Scientist: The target is a CopG family transcriptional regulator from Pseudomonadota: MKTLIFSMALLTAASGVYAAEKSVTVYHDPNCGCCTGWVQHMRDAGYSVNAIRTADMSAIKQKLKVPAALASCHTAVVDDTGQIVEGHVPASVVDKLITKRSVTGVAAPGMPANSPGMGPMDGNLVTVDFSGQPFSRD

The starting design is a 70-residue minibinder: QYYFNASAFGFKNAKSYFENLKKVDYEAQIEIVAQMLESYKEMMKKGMKEPYKFISYEDLEKYYEELKKQ

Predicted starting complex, target first:
């Protein structure tokens, strides 16, 4: 009688709890002060953030296929999914993006004054996915 | 910092920017331009003369008004 199933304990350890790591890599201009505020916002929400100073942000945005009209001051990649986060997107919206694997990226275009790292959110911050459709309002 | 570097995004002027913006969903265009206008005002209050170097406040406001007429 092998009801122990010793291998079941190993399967339980692989429950995927660690597969949902909240981690982003952000590329930003070395002189971008507002990016620091966004990085802190993400860390406060439990994200691991690796910030990379990048002299040629245009090249990064082109490589990552950021739609030109949606561009902002920094560009981040969700490390586990490869999804793109453009600009001062709230952490709650990044959480939503991760649950929607068919969406390649989301943007808070420009530097909205009501976005994290720029100022307090007011329920009117709109984000747009990379297909040009509204994604969230915060 | 409130920099929106036009060269980083490949836009030379307002016309170029708006031609690309027209590819975005209409409702999203309204929201994006409204957010840019508000951000422009906030940055000017802090002493920035041209917060978005490729587009004037007047150009952005004019585009917004045209959008709202639809």

Colleague: All the structures and binding outcomes here are computed predictions, not measurements.

Scientist: Round one makes A28Y in the binder's second helix. Which is predicted to bind more strongly, the variant or the start?

Colleague: The start, which remains our working design. Tyrosine needs much more room than alanine, but neither version can be placed reliably on the target, so contacts cannot explain the loss.

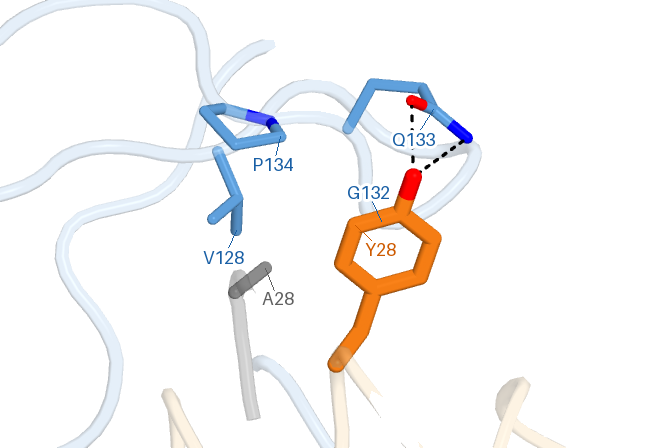
A28Y, with the old side chain gray, the new one orange, and target V128, G132, Q133 and P134 blue. Each close-up shows one of several predicted models, with close polar atoms joined by dashes; the text follows the consensus of the predictions, so the two can differ.

Scientist: How does F9Y, in a binder loop, compare?

Colleague: It probably matches the working design and is not kept. With the added hydroxyl, the model does settle on a position, with the ring against target K61 and S72, but predicts no gain in binding.

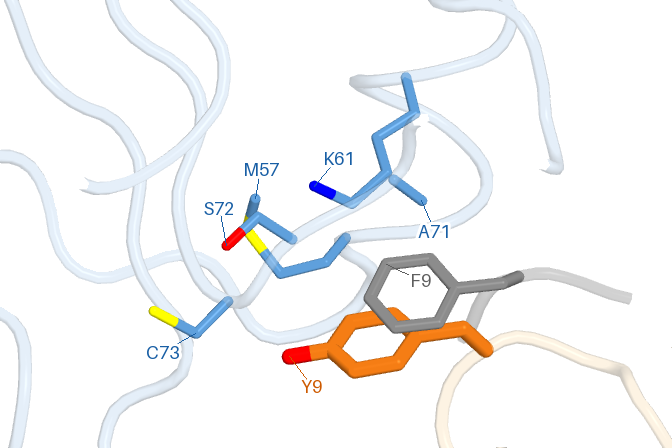
F9Y with target M57, K61, A71, S72 and C73.

Scientist: Is the target expected to be bound less tightly after the loop changes F4Y/D25F?

Colleague: Yes, less tightly. One adds a hydroxyl and the other trades an acid for an aromatic ring. The binder's placement is uncertain before and after, and neither change can be blamed alone.

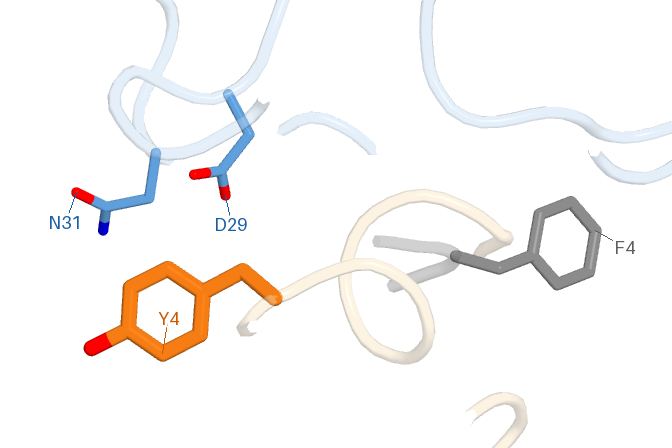
F4Y with target D29 and N31, the old binder laid onto the new pose.

Scientist: Rank Y3Q against the working design.

Colleague: They look equivalent in the prediction, so Y3 stays. This loop position goes from an aromatic ring to a flexible amide, with no dependable contacts to compare.

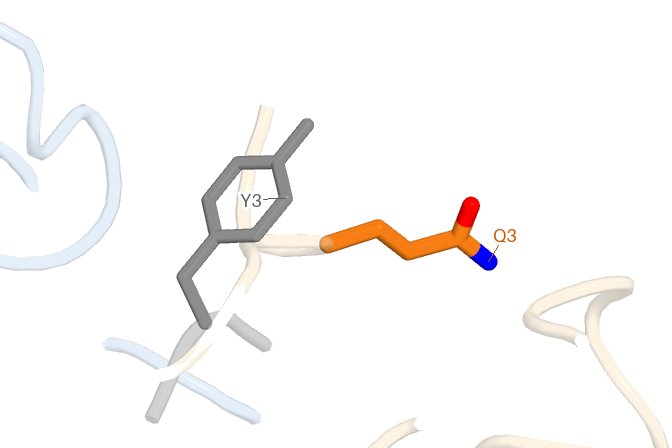
Y3Q, the old binder laid onto the new pose, with no target residue near enough to draw.

Scientist: What does Y17F do in the first helix?

Colleague: It probably underperforms. The ring stays and the hydroxyl goes, which suggests the hydroxyl is useful, but without a trustworthy complex the reason is unclear.

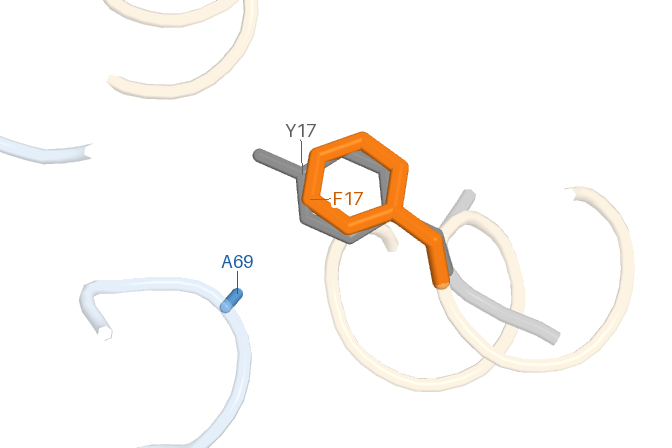
Y17F with target A69.

Scientist: Will predicted binding weaken with S7N/A8G?

Colleague: No, it stays about level, and the pair is left out. The loop gains an amide and a more flexible backbone, yet how the binder sits remains unresolved.

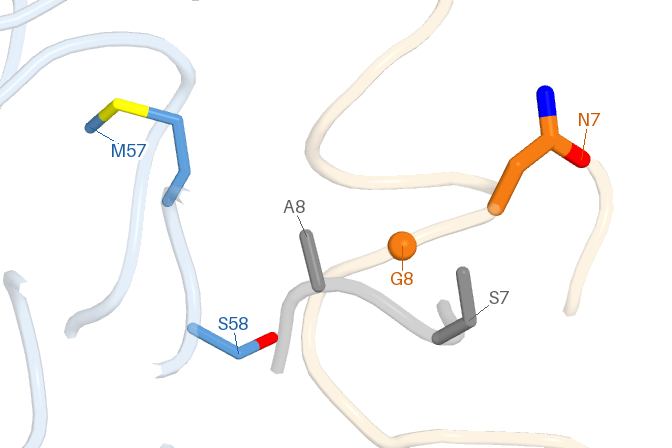
S7N/A8G with target M57 and S58.

Scientist: Which comes out ahead, F9V/M43Y or the working design?

Colleague: The variant is predicted to bind more strongly and becomes the working design. Where the placement was uncertain, V9 in the loop now rests against target A71. Y43, in the second helix, lies against target A113 and M118 and hydrogen-bonds to the backbone of target M111 and A113. Tyrosine offers a hydroxyl that methionine lacks, making it a plausible anchor, though this round cannot separate the two changes.

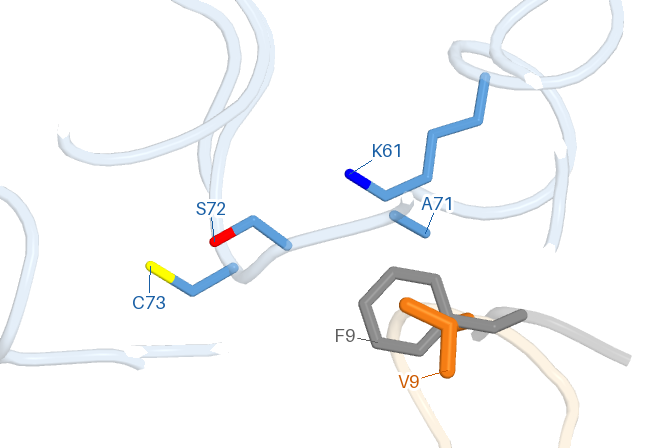
F9V with target K61, A71, S72 and C73.

Scientist: How does V24T fare on that background?

Colleague: It probably falls short. V24, in a loop, sits against target G132, whereas threonine finds no lasting contact and the binder shifts. The two are similar in shape, so replacing a methyl with a hydroxyl may spoil a nonpolar fit.

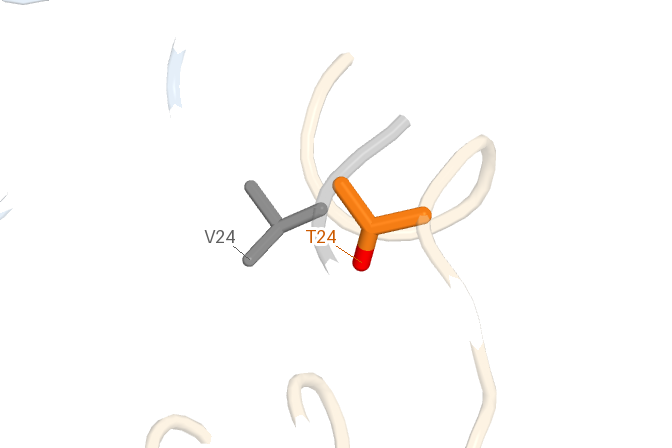
V24T, the old binder laid onto the new pose, with no target residue near enough to draw.

Scientist: Should we expect looser binding from D25S, next door?

Colleague: No, the prediction is far tighter binding, and D25S is carried forward. D25 only grazes target G132 and Q133. S25 pairs its backbone with that of G132 and also hydrogen-bonds to it through the side chain, while binder E27 gains contact with target P134. A small, neutral hydroxyl probably approaches this stretch of backbone more easily than a charged carboxylate.

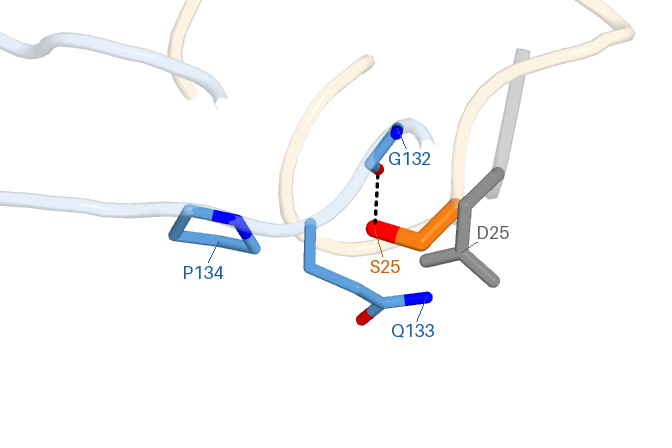
D25S with target G132, Q133 and P134.

Scientist: Where does E31L, in the second helix, rank?

Colleague: Level with the working design in predicted binding, so E31 stays. Glutamate lies against target V126 and forms a salt bridge with target R137. Leucine keeps V126, loses the bridge and reaches target P134, so the added nonpolar contact may offset the lost charge pairing.

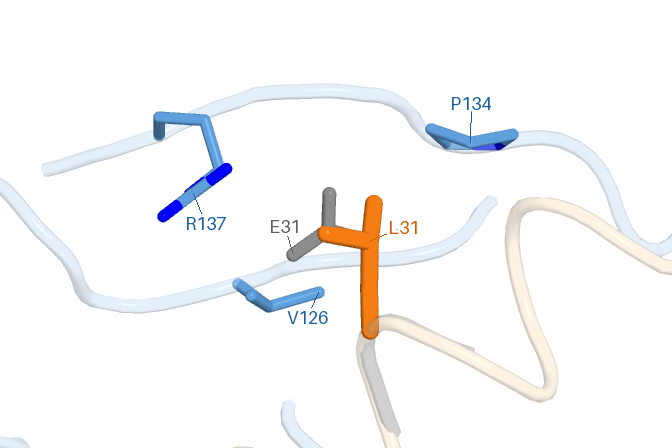
E31L with target V126, P134 and R137.

Scientist: How do you assess F11M/Q35N?

Colleague: It probably does worse. At loop position 11, either side chain touches target A68. In the second helix, Q35 fits against target P112 and V126 and hydrogen-bonds to the V126 backbone, and the shorter asparagine exchanges all that for a bond to target N114. Lost reach is a likely cause, although F11M may contribute.

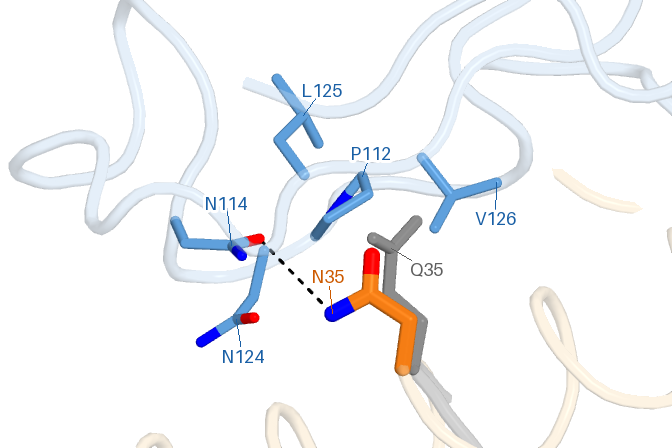
Q35N with target P112, N114 and V126.

Scientist: Does Q35R lower the predicted affinity?

Colleague: Yes. Arginine leans on target N124, giving up glutamine's contacts with target P112 and V126, including the backbone bond. The site seems to suit a neutral amide of glutamine's length.

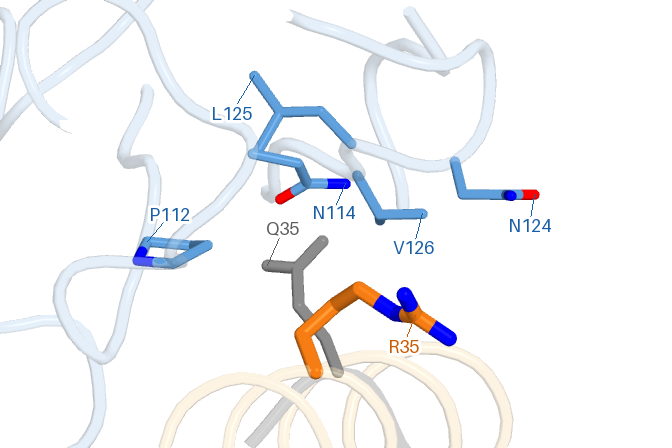
Q35R with target P112, N124 and V126.

Scientist: Between Y3P/V24K and the working design, which is favored?

Colleague: The working design is predicted to bind far more strongly. In its loops, Y3 just brushes target M111, and V24 nestles against target L70 and G132. The variant has no reliable placement at all. A charged lysine at that nonpolar contact would fit the lesson of V24T, but proline could also disturb its own loop.

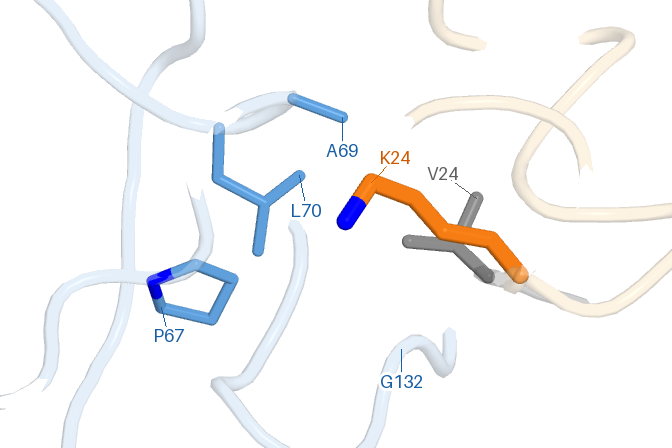
V24K with target P67, A69, L70 and G132, the variant laid onto the earlier design's pose.

Scientist: What is the effect of E38R, in the second helix?

Colleague: It probably outperforms the working design, and it is kept. Glutamate has no consistent partner, while arginine hydrogen-bonds to the backbone of target N124. It also comes close to the positive charge of target R137, but the bond from this longer donor apparently outweighs any repulsion.

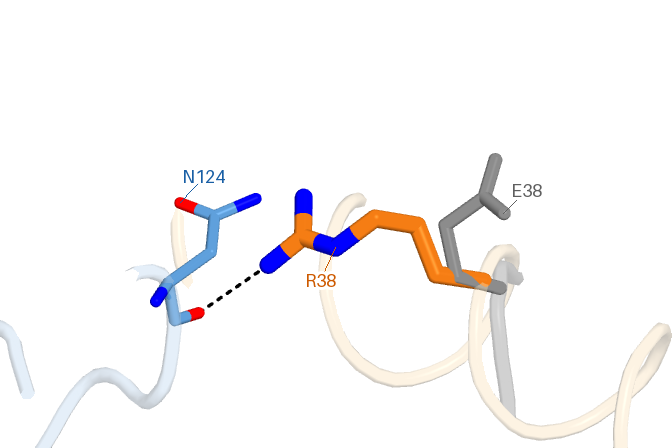
E38R with target N124.

Scientist: Will the modelled grip loosen with Y43L?

Colleague: Yes. Leucine still touches target A113 but loses target M118 and the backbone bonds to M111 and A113. Binder N20 also leaves target A68 and A69, although binder Y3 gains contact with target M111. This suggests that hydrophobic bulk alone cannot replace tyrosine's ring and hydroxyl.

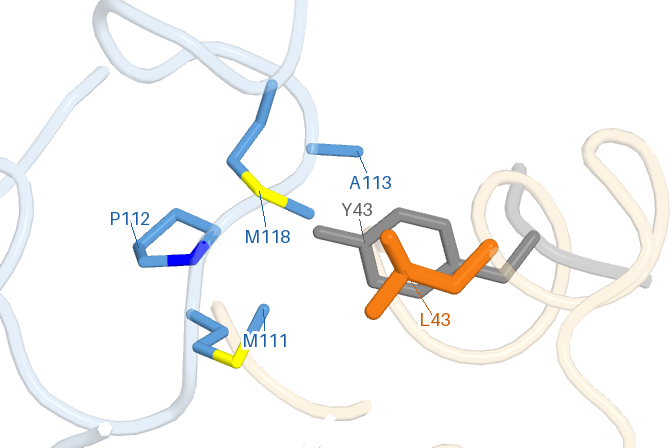
Y43L with target M111, P112, A113 and M118.

Scientist: How does F11D rank against the working design?

Colleague: The working design has the stronger predicted binding. F11 covers target A68, while aspartate holds no stable contact, probably because a short acid suits that nonpolar spot poorly. Binder V24 picks up target L70, but Y17 loses target A69 and Q35 loses a bond to the backbone of target P109.

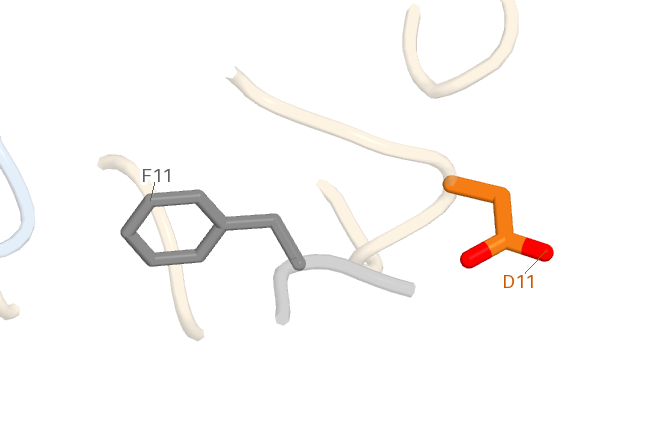
F11D, the old binder laid onto the new pose, with no target residue near enough to draw.

Scientist: How does Q35R compare with R38 now in place?

Colleague: It probably underperforms by a wide margin. Arginine touches target P112 and N114 but gives up glutamine's backbone bonds to target P109 and V126. Binder V24 gains target L70, yet Y17 leaves target A69, and R38 loses its bond to target N124 while moving away from R137. Two arginines about a helical turn apart may crowd or repel each other, which could explain the larger penalty.

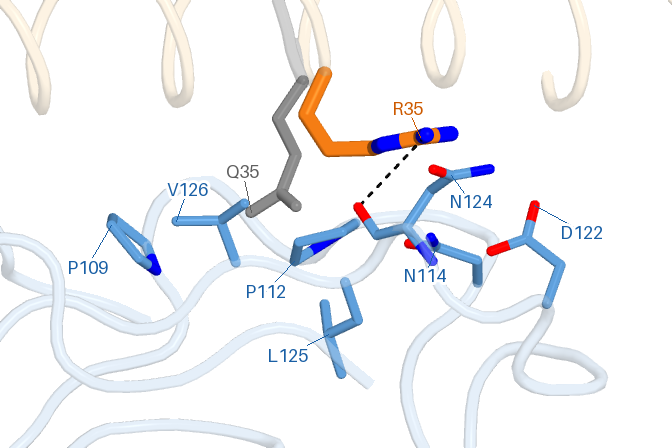
Q35R with target P109, P112, N114, N124 and V126.

Scientist: Which design is best overall?

Colleague: The one carrying F9V/D25S/E38R/M43Y, with a confidently modelled interface and far stronger predicted binding than the start: QYYFNASAVGFKNAKSYFENLKKVSYEAQIEIVAQMLRSYKEYMKKGMKEPYKFISYEDLEKYYEELKKQ

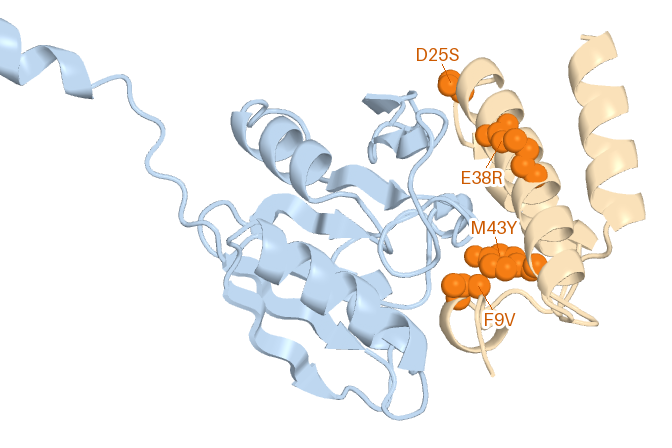
The final complex, with the target pale blue, the binder pale orange and side chains that differ from the start as orange spheres.

Scientist: So what does this target want from a binder?

Colleague: The predictions favor hydrogen bonds to its backbone, supported by nonpolar packing. On the binder's second helix, that means glutamine at 35 for target P109 and V126, a long donor such as arginine at 38 for target N124, and tyrosine at 43 for target M111 and A113. In the preceding loop, they favor a small, neutral serine at 25 for target G132.

The packing comes from binder V9 on target A71 and S72, F11 on target A68, Y17 on target A69 and V24 on target G132, with binder A28 and I32 both meeting target V128. Position 31 accepts either glutamate's salt bridge or leucine's nonpolar contact.

The predictions argue against an acid at binder positions 11, 25 or 38, a polar side chain at 24, tyrosine's bulk at 28, and giving up the tyrosines at 17 and 43. At 35, they favor keeping glutamine's length and neutrality and avoiding arginine, especially beside the binder's R38.